The target was a bacterial acetyltransferase (GNAT) family protein.

Target sequence: MALEFRAVTENDIEELARVAHEIWHGYWPPIIGQEQTDYMVNTLQSVPALKKAILEDGYQYWLLVDEDGIAGYTGCDIERMTGDEAHDKPFHHSPVVDATWKHRLFISKIYLYPRARGKHYASRVIEFYERLCQNENLPVMYLMVNRRNELGLRAYKGRGFQIMEETDADIGEGFYMIDYIMAKEVALASA

Starting minibinder sequence: MTFDELIERNRELNAQLEEVREAVKAQGGEPTPEQQARIDELKAQIAPVLKKIMKAAGRMPVIE

Here is the predicted structure of the unmutated complex.
Amino acid sequence: MALEFRAVTENDIEELARVAHEIWHGYWPPIIGQEQTDYMVNTLQSVPALKKAILEDGYQYWLLVDEDGIAGYTGCDIERMTGDEAHDKPFHHSPVVDATWKHRLFISKIYLYPRARGKHYASRVIEFYERLCQNENLPVMYLMVNRRNELGLRAYKGRGFQIMEETDADIGEGFYMIDYIMAKEVALASA
Amino acid sequence: MTFDELIERNRELNAQLEEVREAVKAQGGEPTPEQQARIDELKAQIAPVLKKIMKAAGRMPVIE
């Protein structure tokens, strides 16, 4: 079953925003309610937010397309640190990844319509990112998985990701979030 | 504390806010100063909770 990756350029941002709105509004309202879902999507996945992410901040997005149409989308950020420049420090702090690799790919989003879930499309996205890492000479890719996401953990472990660390984000008032940071080394051609 | 506990806190605060808003609607007119202060307090508590939920949502890919 073919899965096409269609790069999102400026002309595609409105379509990406509509896809994101549809997927997030199918997922988040039972969890946080309609009004907070609207606010969250308009903050994170609106046309202006995606324009800033893609045209200014260097994020790369693709629409995922199969024979039934748009199946979902994915987004990533290529992070290149120099050893001497704090302003090159990545936005997605991972002390283990930061200490080990200066050049890496952060996978920020893999979102699928319900009809597209359970078809191994996330594995196809990971394969796509492996090729991107090879083309960009990035020796590692990494992501965050909520510790209760057993299907995601199993899927990523099956694709060669390893847990690098638990992250405890201090979210105030005695609340914290526990995620795993998972990374996969990518075999590169000789430099 | 867990992501599920953060979600539950958000639900609790929003339920309290909705109770105040329903009381204002039932009496008609504008909120009293006490009602407005309670609304403002609840919004101030909700904002950081929602921000943390959004941070988590922005960082976690969906796998099925």
């Amino acid at each position: 079953m073919a899965l096409e990756f269609r790069a999102v350029t400026e002309n595609d941002i409105e379509e990406l925003a509509r896809v994101a709105h549809e997927i997030w509004h199918g997922y988040w309202p039972p969890i946080i309610g309609q009004e907070q879902t609207d606010y969250m999507v308009n903050t994170l996945q609106s046309v202006p937010a995606l324009k800033k992410a893609i045209l200014e901040d260097g994020y790369q997005y693709w629409l995922l397309v199969d024979e039934d149409g748009i199946a979902g989308y994915t987004g990533c950020d290529i992070e290149r640190m120099t050893g001497d420049e704090a302003h090159d420090k990545p936005f997605h702090h991972s002390p283990v990844v930061d200490a080990t690799w200066k050049h890496r790919l952060f996978i920020s989003k893999i979102y699928l319509y319900p009809r597209a879930r359970g078809k191994h499309y996330a594995s196809r996205v990971i394969e796509f990112y492996e090729r991107l890492c090879q083309n960009e000479n990035l020796p590692v890719m990494y992501l965050m998985v909520n510790r209760r996401n057993e299907l995601g953990l199993r899927a990523y472990k099956g694709r060669g990701f390893q847990i690098m660390e638990e992250t405890d984000a201090d979210i105030g008032e005695g609340f914290y979030m526990i995620d795993y940071i998972m990374a996969k080394e990518v075999a590169l051609a000789s430099a | 504390m867990t992501f599920d506990e953060l979600i539950e806190r958000n639900r609790e605060l929003n339920a309290q806010l909705e109770e105040v808003r329903e009381a204002v609607k039932a009496q008609g007119g504008e909120p009293t100063p006490e009602q407005q202060a309670r609304i403002d307090e609840l919004k101030a508590q909700i904002a950081p909770v929602l921000k943390k939920i959004m941070k988590a949502a922005g960082r976690m890919p969906v796998i099925e």

All structures and binding outcomes described here were predicted by computation, and none was measured.

## Trial 1: D4N

The replacement D4N, in the binder's first helix, was predicted to bind far worse than the starting design. Asp4 had formed a salt bridge with the target's Arg148. Asparagine has nearly the same shape but no charge, so losing that attraction may have destabilized this interface. The variant could not be placed reliably on the target, leaving its contacts unknown.

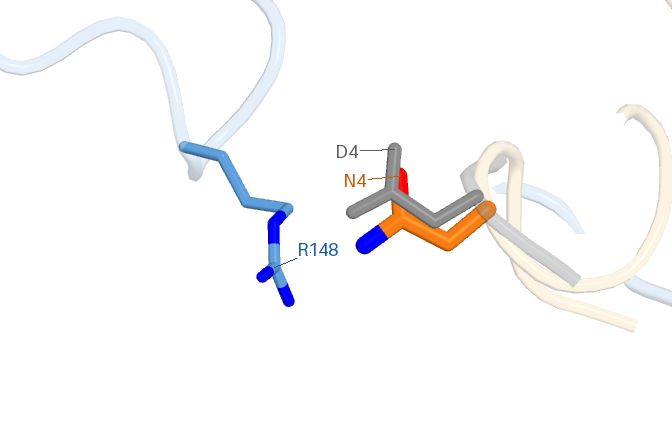
D4N near the target's Arg148, laid onto the earlier pose, with the old side chain gray, the new one orange and target residues blue. Each close-up shows one of several predicted models, with close polar atoms joined by dashes; the description keeps to bonds found in a majority of the models.

## Trial 2: V62D and E64N

Together, V62D and E64N in the binder's C-terminal tail were computed to be strongly unfavorable. Val62 had lightly brushed the target's Ile110 and Tyr111, and Glu64 had just reached its Arg117. No dependable binding arrangement emerged. Putting a charge beside hydrophobic groups could have been costly, as could removing one near arginine, but the effects could not be separated.

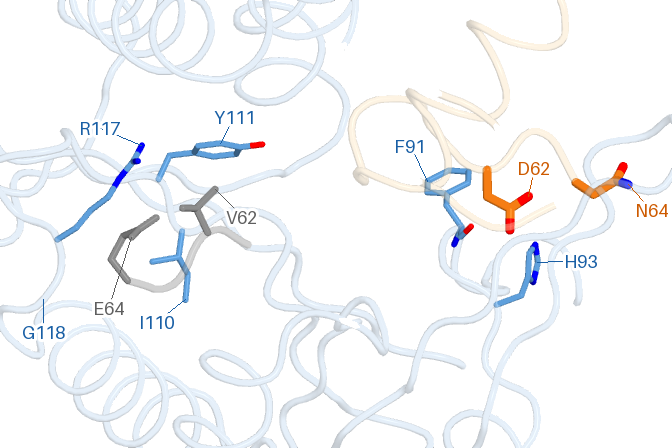
V62D and E64N laid onto the earlier pose, near the target's Ile110, Tyr111 and Arg117.

## Trial 3: L50F and P61K

With L50F in the second helix and P61K in the tail, the binder was predicted to bind far better. Leu50 had rested against the target's Gln36 and Tyr39, and the larger phenylalanine also reached Met40. Pro61 had only grazed the target's strands, whereas Lys61 hydrogen-bonded to the backbone of Ser108 and Met144 and lay against Ile110.

Nearby, the binder's Met60 and Val62 gained backbone hydrogen bonds with the target's Ile110 and Leu112, respectively, and Val62 met its Tyr27. Proline restricts the backbone, so removing it may have let the tail pair like a strand, although this trial could not credit either replacement alone. The gain came despite the loss of Asp4's salt bridge, and both replacements were carried forward.

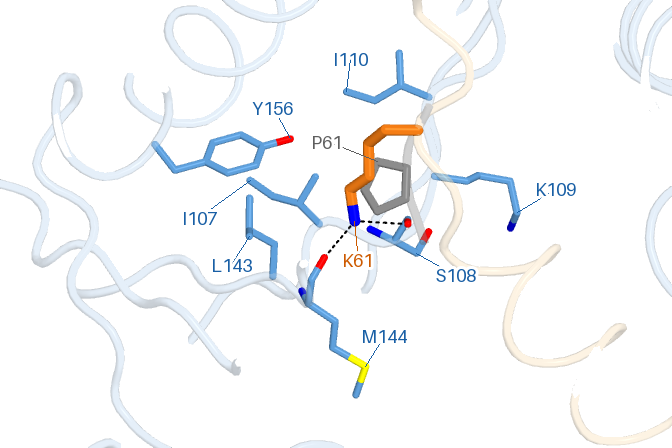
P61K among the target's Ser108, Ile110, Met144 and neighboring residues.

## Trial 4: T2W

T2W, near the binder's N-terminus, left predicted binding about the same as for the best design so far. Thr2 had touched the target's Arg148, and tryptophan extended the contact to Arg147. Aromatic rings can lie favorably against arginine, but the added surface brought no evident benefit here, so Thr2 stayed.

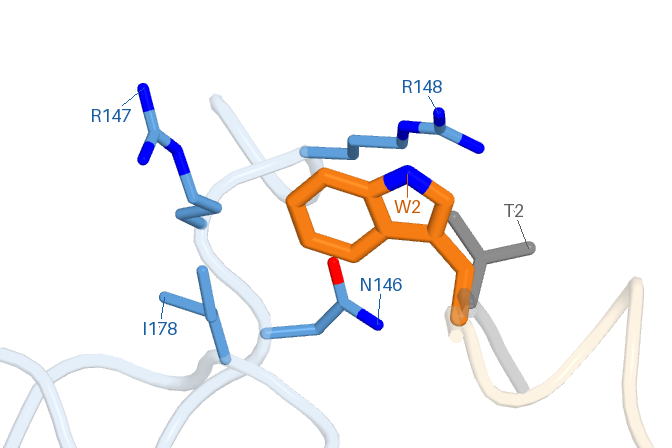
T2W beside the target's Asn146, Arg147, Arg148 and Ile178.

## Trial 5: F50K

F50K was computed to be highly unfavorable. In the binder's second helix, Phe50 had covered the target's Gln36, Tyr39 and Met40, while the lysine variant had no convincing placement. This largely nonpolar patch probably offered little compensation for stripping water from a charged group.

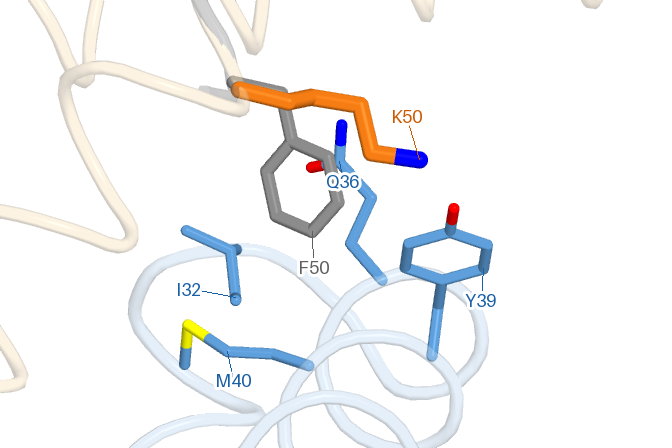
F50K laid onto the earlier pose, by the target's Ile32, Gln36, Tyr39 and Met40.

## Trial 6: G58Q

The binder carrying G58Q, near the end of the second helix, was predicted to bind better. Gly58 had offered only a backbone hydrogen bond to the target's Lys109. Glutamine also hydrogen-bonded to Lys109 and leaned against Leu44, suggesting that its carbon stem and polar tip suited this mixed surface. Elsewhere, the binder's Met1 met the target's Ile171, Met60 met its Tyr111, and Arg9 formed a salt bridge with its Glu173. This became the best design so far.

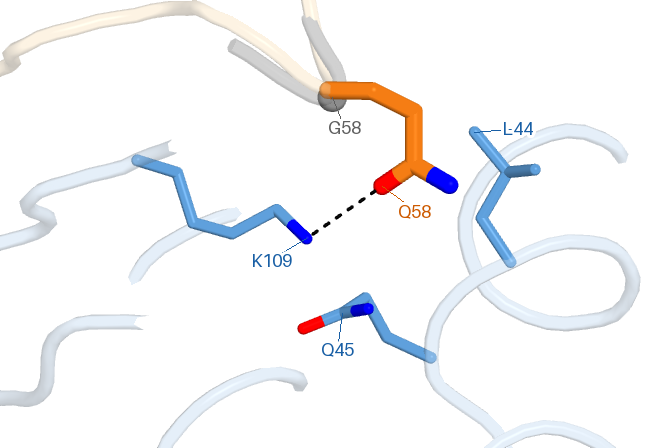
G58Q next to the target's Leu44, Gln45 and Lys109.

## Trial 7: F50V and K61M

Combining F50V in the second helix with K61M in the tail gave far worse predicted binding. The model found no trustworthy pose. Valine is shorter than phenylalanine and less suited to helices, so it may have covered the target's Tyr39 and Met40 poorly. Methionine lacks the amino group with which lysine could bond to the backbone of the target's Ser108 and Met144. Either change could have been responsible.

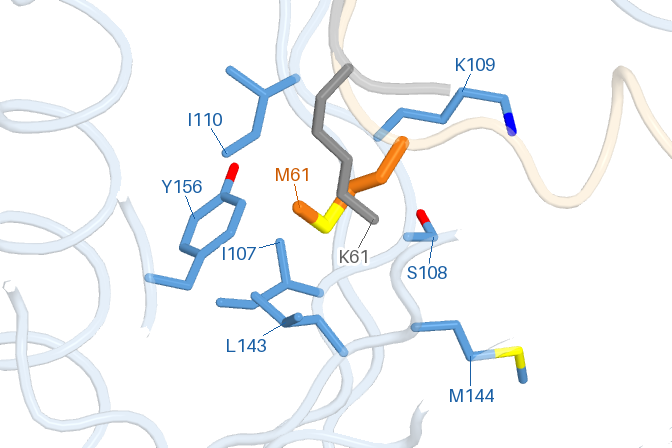
K61M in the region of the target's Ser108, Ile110 and Met144.

## Trial 8: F50E and A56S

F50E and A56S, both in the binder's second helix, were computed to be very unfavorable as a pair. Ala56 had made only faint contact with the target's Met177, and the variant's position on the target was uncertain. Like lysine earlier, glutamate brought a charge to the site facing the target's Tyr39 and Met40. That suggested a dislike of either charge there, though serine may have contributed.

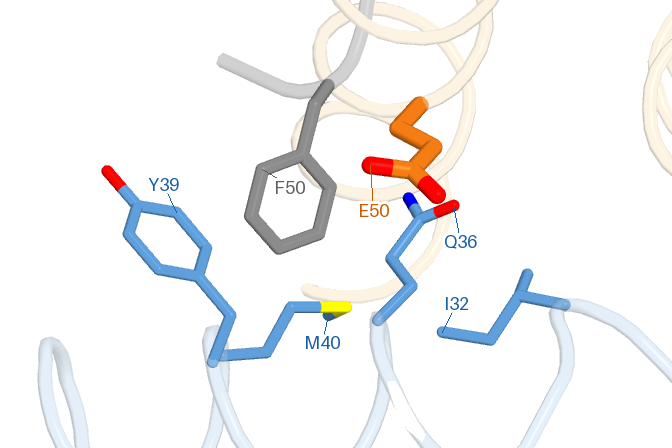
F50E near the target's Ile32, Gln36, Tyr39 and Met40.

## Trial 9: K61W and E64Y

The tail replacements K61W and E64Y were predicted to make binding far worse. Trp61 lay against the target's Phe106, Ser108 and Met144 and made a backbone hydrogen bond with Ile110, but lysine's bonds to Ser108 and Met144 were gone. Tyr64 settled against the target's Leu112 and Arg117, where glutamate had made little contact. The binder shifted, and its Ala57 lost a hydrogen bond to the target's Tyr111. The new aromatic contacts apparently did not offset these changes, though neither replacement was isolated.

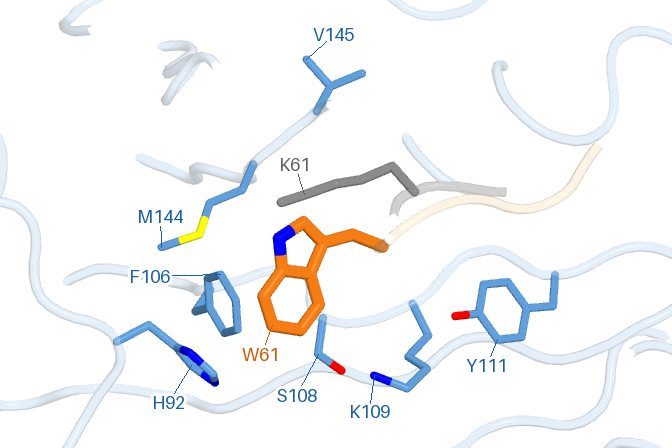
K61W near the target's Phe106, Ser108 and Met144, with the old binder laid onto the new pose.

## Trial 10: K61L

On its own, K61L in the tail was computed to be strongly unfavorable. Leucine found hydrophobic company in the target's Ile107, Leu143 and Tyr156, and its backbone bonded to Ile110. However, it could not reproduce lysine's hydrogen bonds to Ser108 and Met144, and the binder again shifted. This single replacement suggested that lysine's long reach and polar tip mattered more here than nonpolar contact.

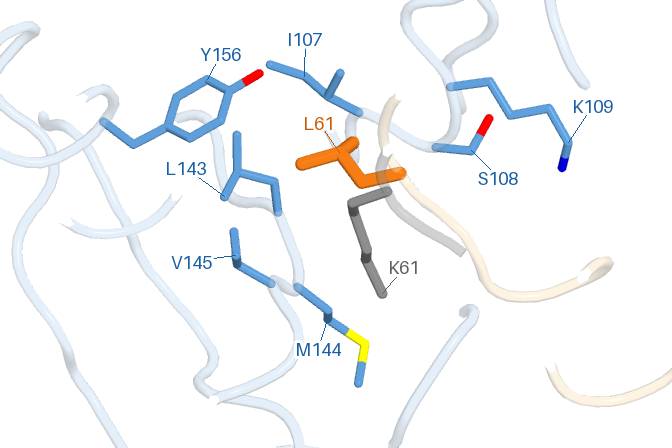
K61L near the target's Ile107, Leu143 and Tyr156, with the old binder laid onto the new pose.

## Trial 11: M1W

Predicted binding was essentially unchanged by M1W at the binder's N-terminus. Met1 had contacted the target's Ile171, Phe175 and Tyr176, with a backbone hydrogen bond to Tyr176, whereas tryptophan merely skimmed Met177 and Ile178. The binder's Arg9 lost its salt bridge, while Leu6 and Lys52 gained contacts with the target's Met177 and Phe175, respectively. This edge of the interface seemed able to trade contacts, and Met1 was retained.

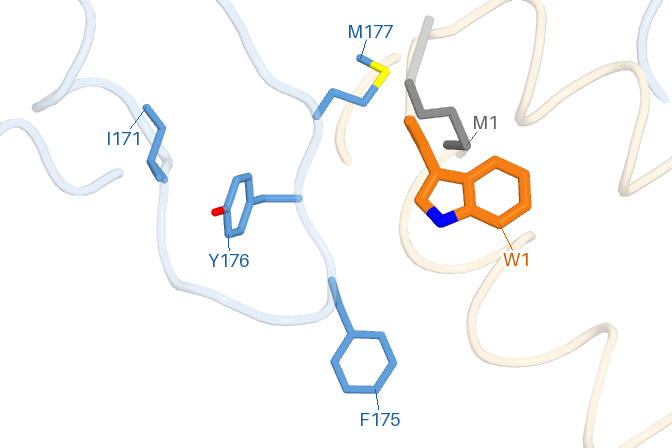
M1W alongside the target's Ile171, Phe175, Tyr176 and Met177.

## Trial 12: F50L

F50L restored the original residue in the second helix and was computed to be roughly neutral. Leucine kept the contacts with the target's Gln36 and Tyr39 but fell short of Met40. A sizable hydrophobic side chain therefore seemed sufficient, with or without a ring. This also pointed to P61K as the main source of the gain in trial 3. Phe50 remained in the best design so far.

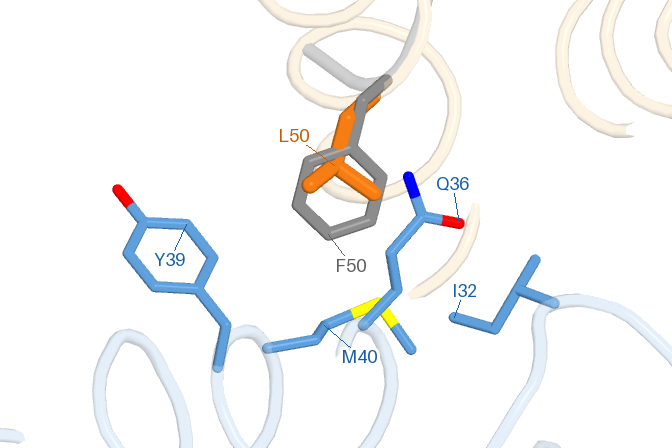
F50L facing the target's Ile32, Gln36, Tyr39 and Met40.

## Trial 13: E5D and E64M

A variant with E5D in the first helix and E64M at the C-terminus was predicted to bind much worse. Glu5 had just reached the target's Arg148, and the shorter aspartate made no consistent contact. Met64, like the glutamate before it, sat only loosely by the target's Arg117. The binder's Ala57 also lost contact with the target's Trp24. These modest changes did not clearly explain so large a drop.

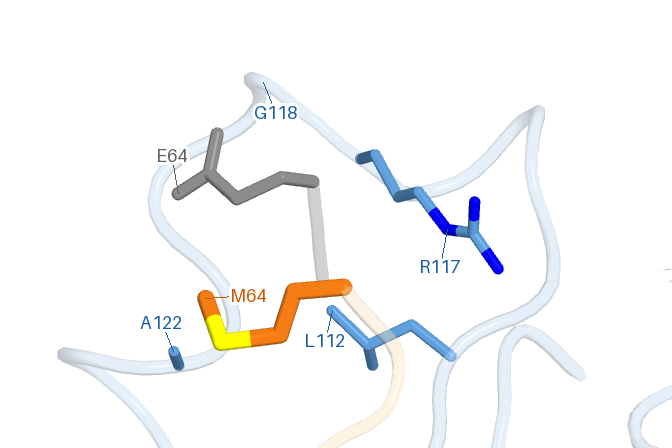
E64M close to the target's Leu112, Arg117, Gly118 and Ala122.

## Trial 14: K61E and E64K

Swapping the tail's charges through K61E and E64K was computed to be highly unfavorable. Glu61 hydrogen-bonded to the target's Tyr156 instead of the Ser108 and Met144 backbone, and Lys64 made a backbone hydrogen bond to its Arg117. The binder's Asp4 regained its salt bridge with the target's Arg148, without rescuing the design. Glutamate cannot donate hydrogen bonds to backbone carbonyls as lysine can, a plausible cause, although Lys64 also brought positive charge near an arginine.

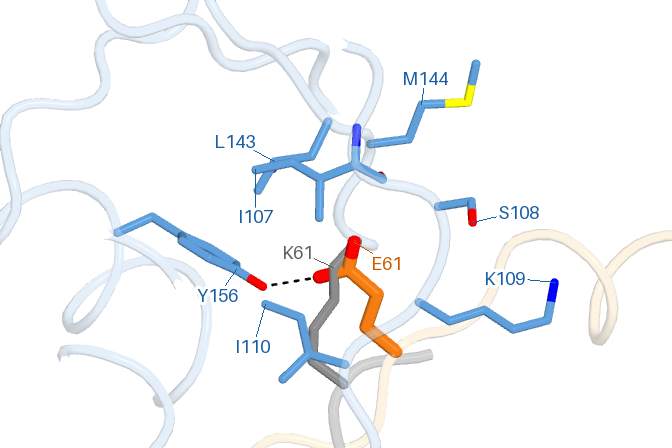
K61E among the target's Ser108, Met144, Tyr156 and neighboring residues.

## Trial 15: N10H

With N10H in the first helix, the binder was predicted to bind worse. Asn10 had hydrogen-bonded to the target's Gln36, whereas histidine rested against Ile32 and Gln36 without that bond. The bulkier ring presumably could not match the small amide's bonding geometry. The binder also lost its Met1 contact with Ile171 and its Arg9 salt bridge, but both had vanished at little cost in trial 11.

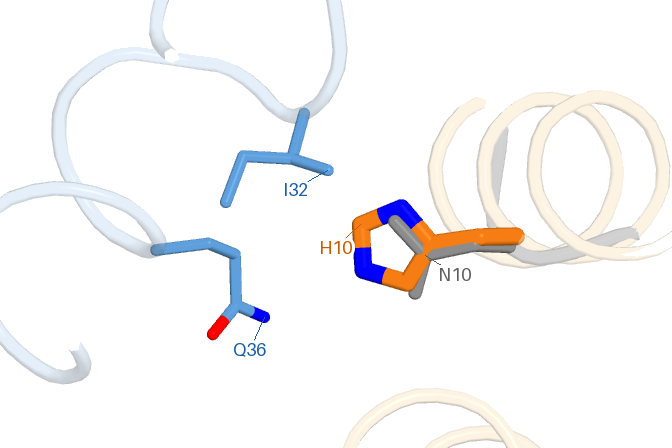
N10H beside the target's Ile32 and Gln36.

## Trial 16: V62L

The conservative tail replacement V62L was computed to be strongly unfavorable. Leucine kept valine's contacts with the target's Tyr27 and Tyr111 and its backbone hydrogen bonds with Ile110 and Leu112. Contact with Arg117 was lost, as was the distant bond between the binder's Met1 and the target's Tyr176. Valine's compact, branched shape may have suited the strand-like tail better, but the contacts did not account for the size of the effect.

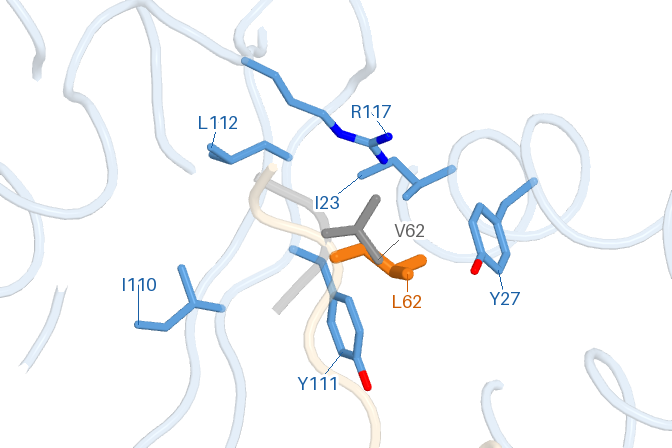
V62L amid the target's Tyr27, Ile110, Tyr111, Leu112 and Arg117.

## Trial 17: K61P and V62I

K61P and V62I in the tail led to far worse predicted binding. Pro61 only grazed the strands to which lysine had bonded. Ile62 contacted the target's Tyr27, Trp28 and Tyr111, but valine's backbone hydrogen bonds with Ile110 and Leu112 were gone. This resembled a reversal of the pairing gained in trial 3 and fitted the idea that proline hindered it, although isoleucine's share was unknown.

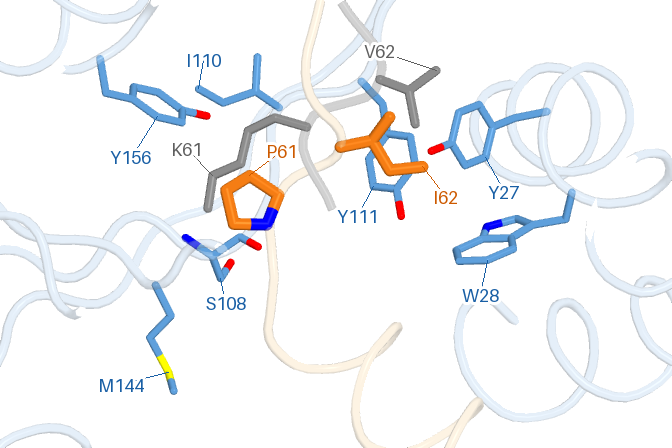
K61P and V62I near the target's Tyr27, Trp28, Ser108, Ile110, Tyr111 and Met144.

## The final design

The best design overall came from trial 6. It carried L50F, G58Q and P61K, had a confidently modelled interface, and was predicted to bind far better than the starting design.

Final sequence: MTFDELIERNRELNAQLEEVREAVKAQGGEPTPEQQARIDELKAQIAPVFKKIMKAAQRMKVIE

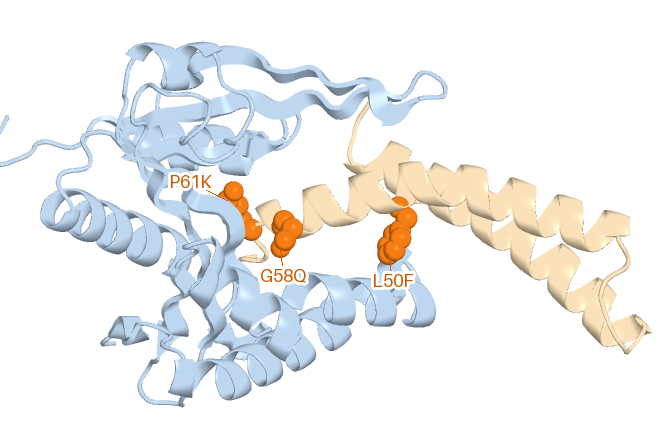
The whole final complex, with the target pale blue, the binder pale orange and the side chains that differ from the start as orange spheres.

The predictions favored a binder tail that paired through its backbone with the target's Ile110 and Leu112. Within it, they favored lysine at position 61, bonding to the target's Ser108 and Met144 backbone, and compact valine at position 62, against its Tyr27 and Tyr111. On the binder's helices, they favored phenylalanine or leucine at 50 over the target's Tyr39, glutamine at 58 between its Leu44 and Lys109, and asparagine at 10 bonding to its Gln36. The binder's Phe3, Ile7, Ile53, Met54 and Ala57 supplied further hydrophobic contact with the target's helices, but were never varied.

The predictions argued against charge at binder position 50, histidine at 10, leucine at 62 and giving up Lys61. Removing Asp4's charge was unfavorable in the starting design, though the final one lacked its salt bridge. Every variant that changed Glu64 also fared worse, always alongside another replacement, while extra bulk at positions 1 and 2 brought no predicted benefit.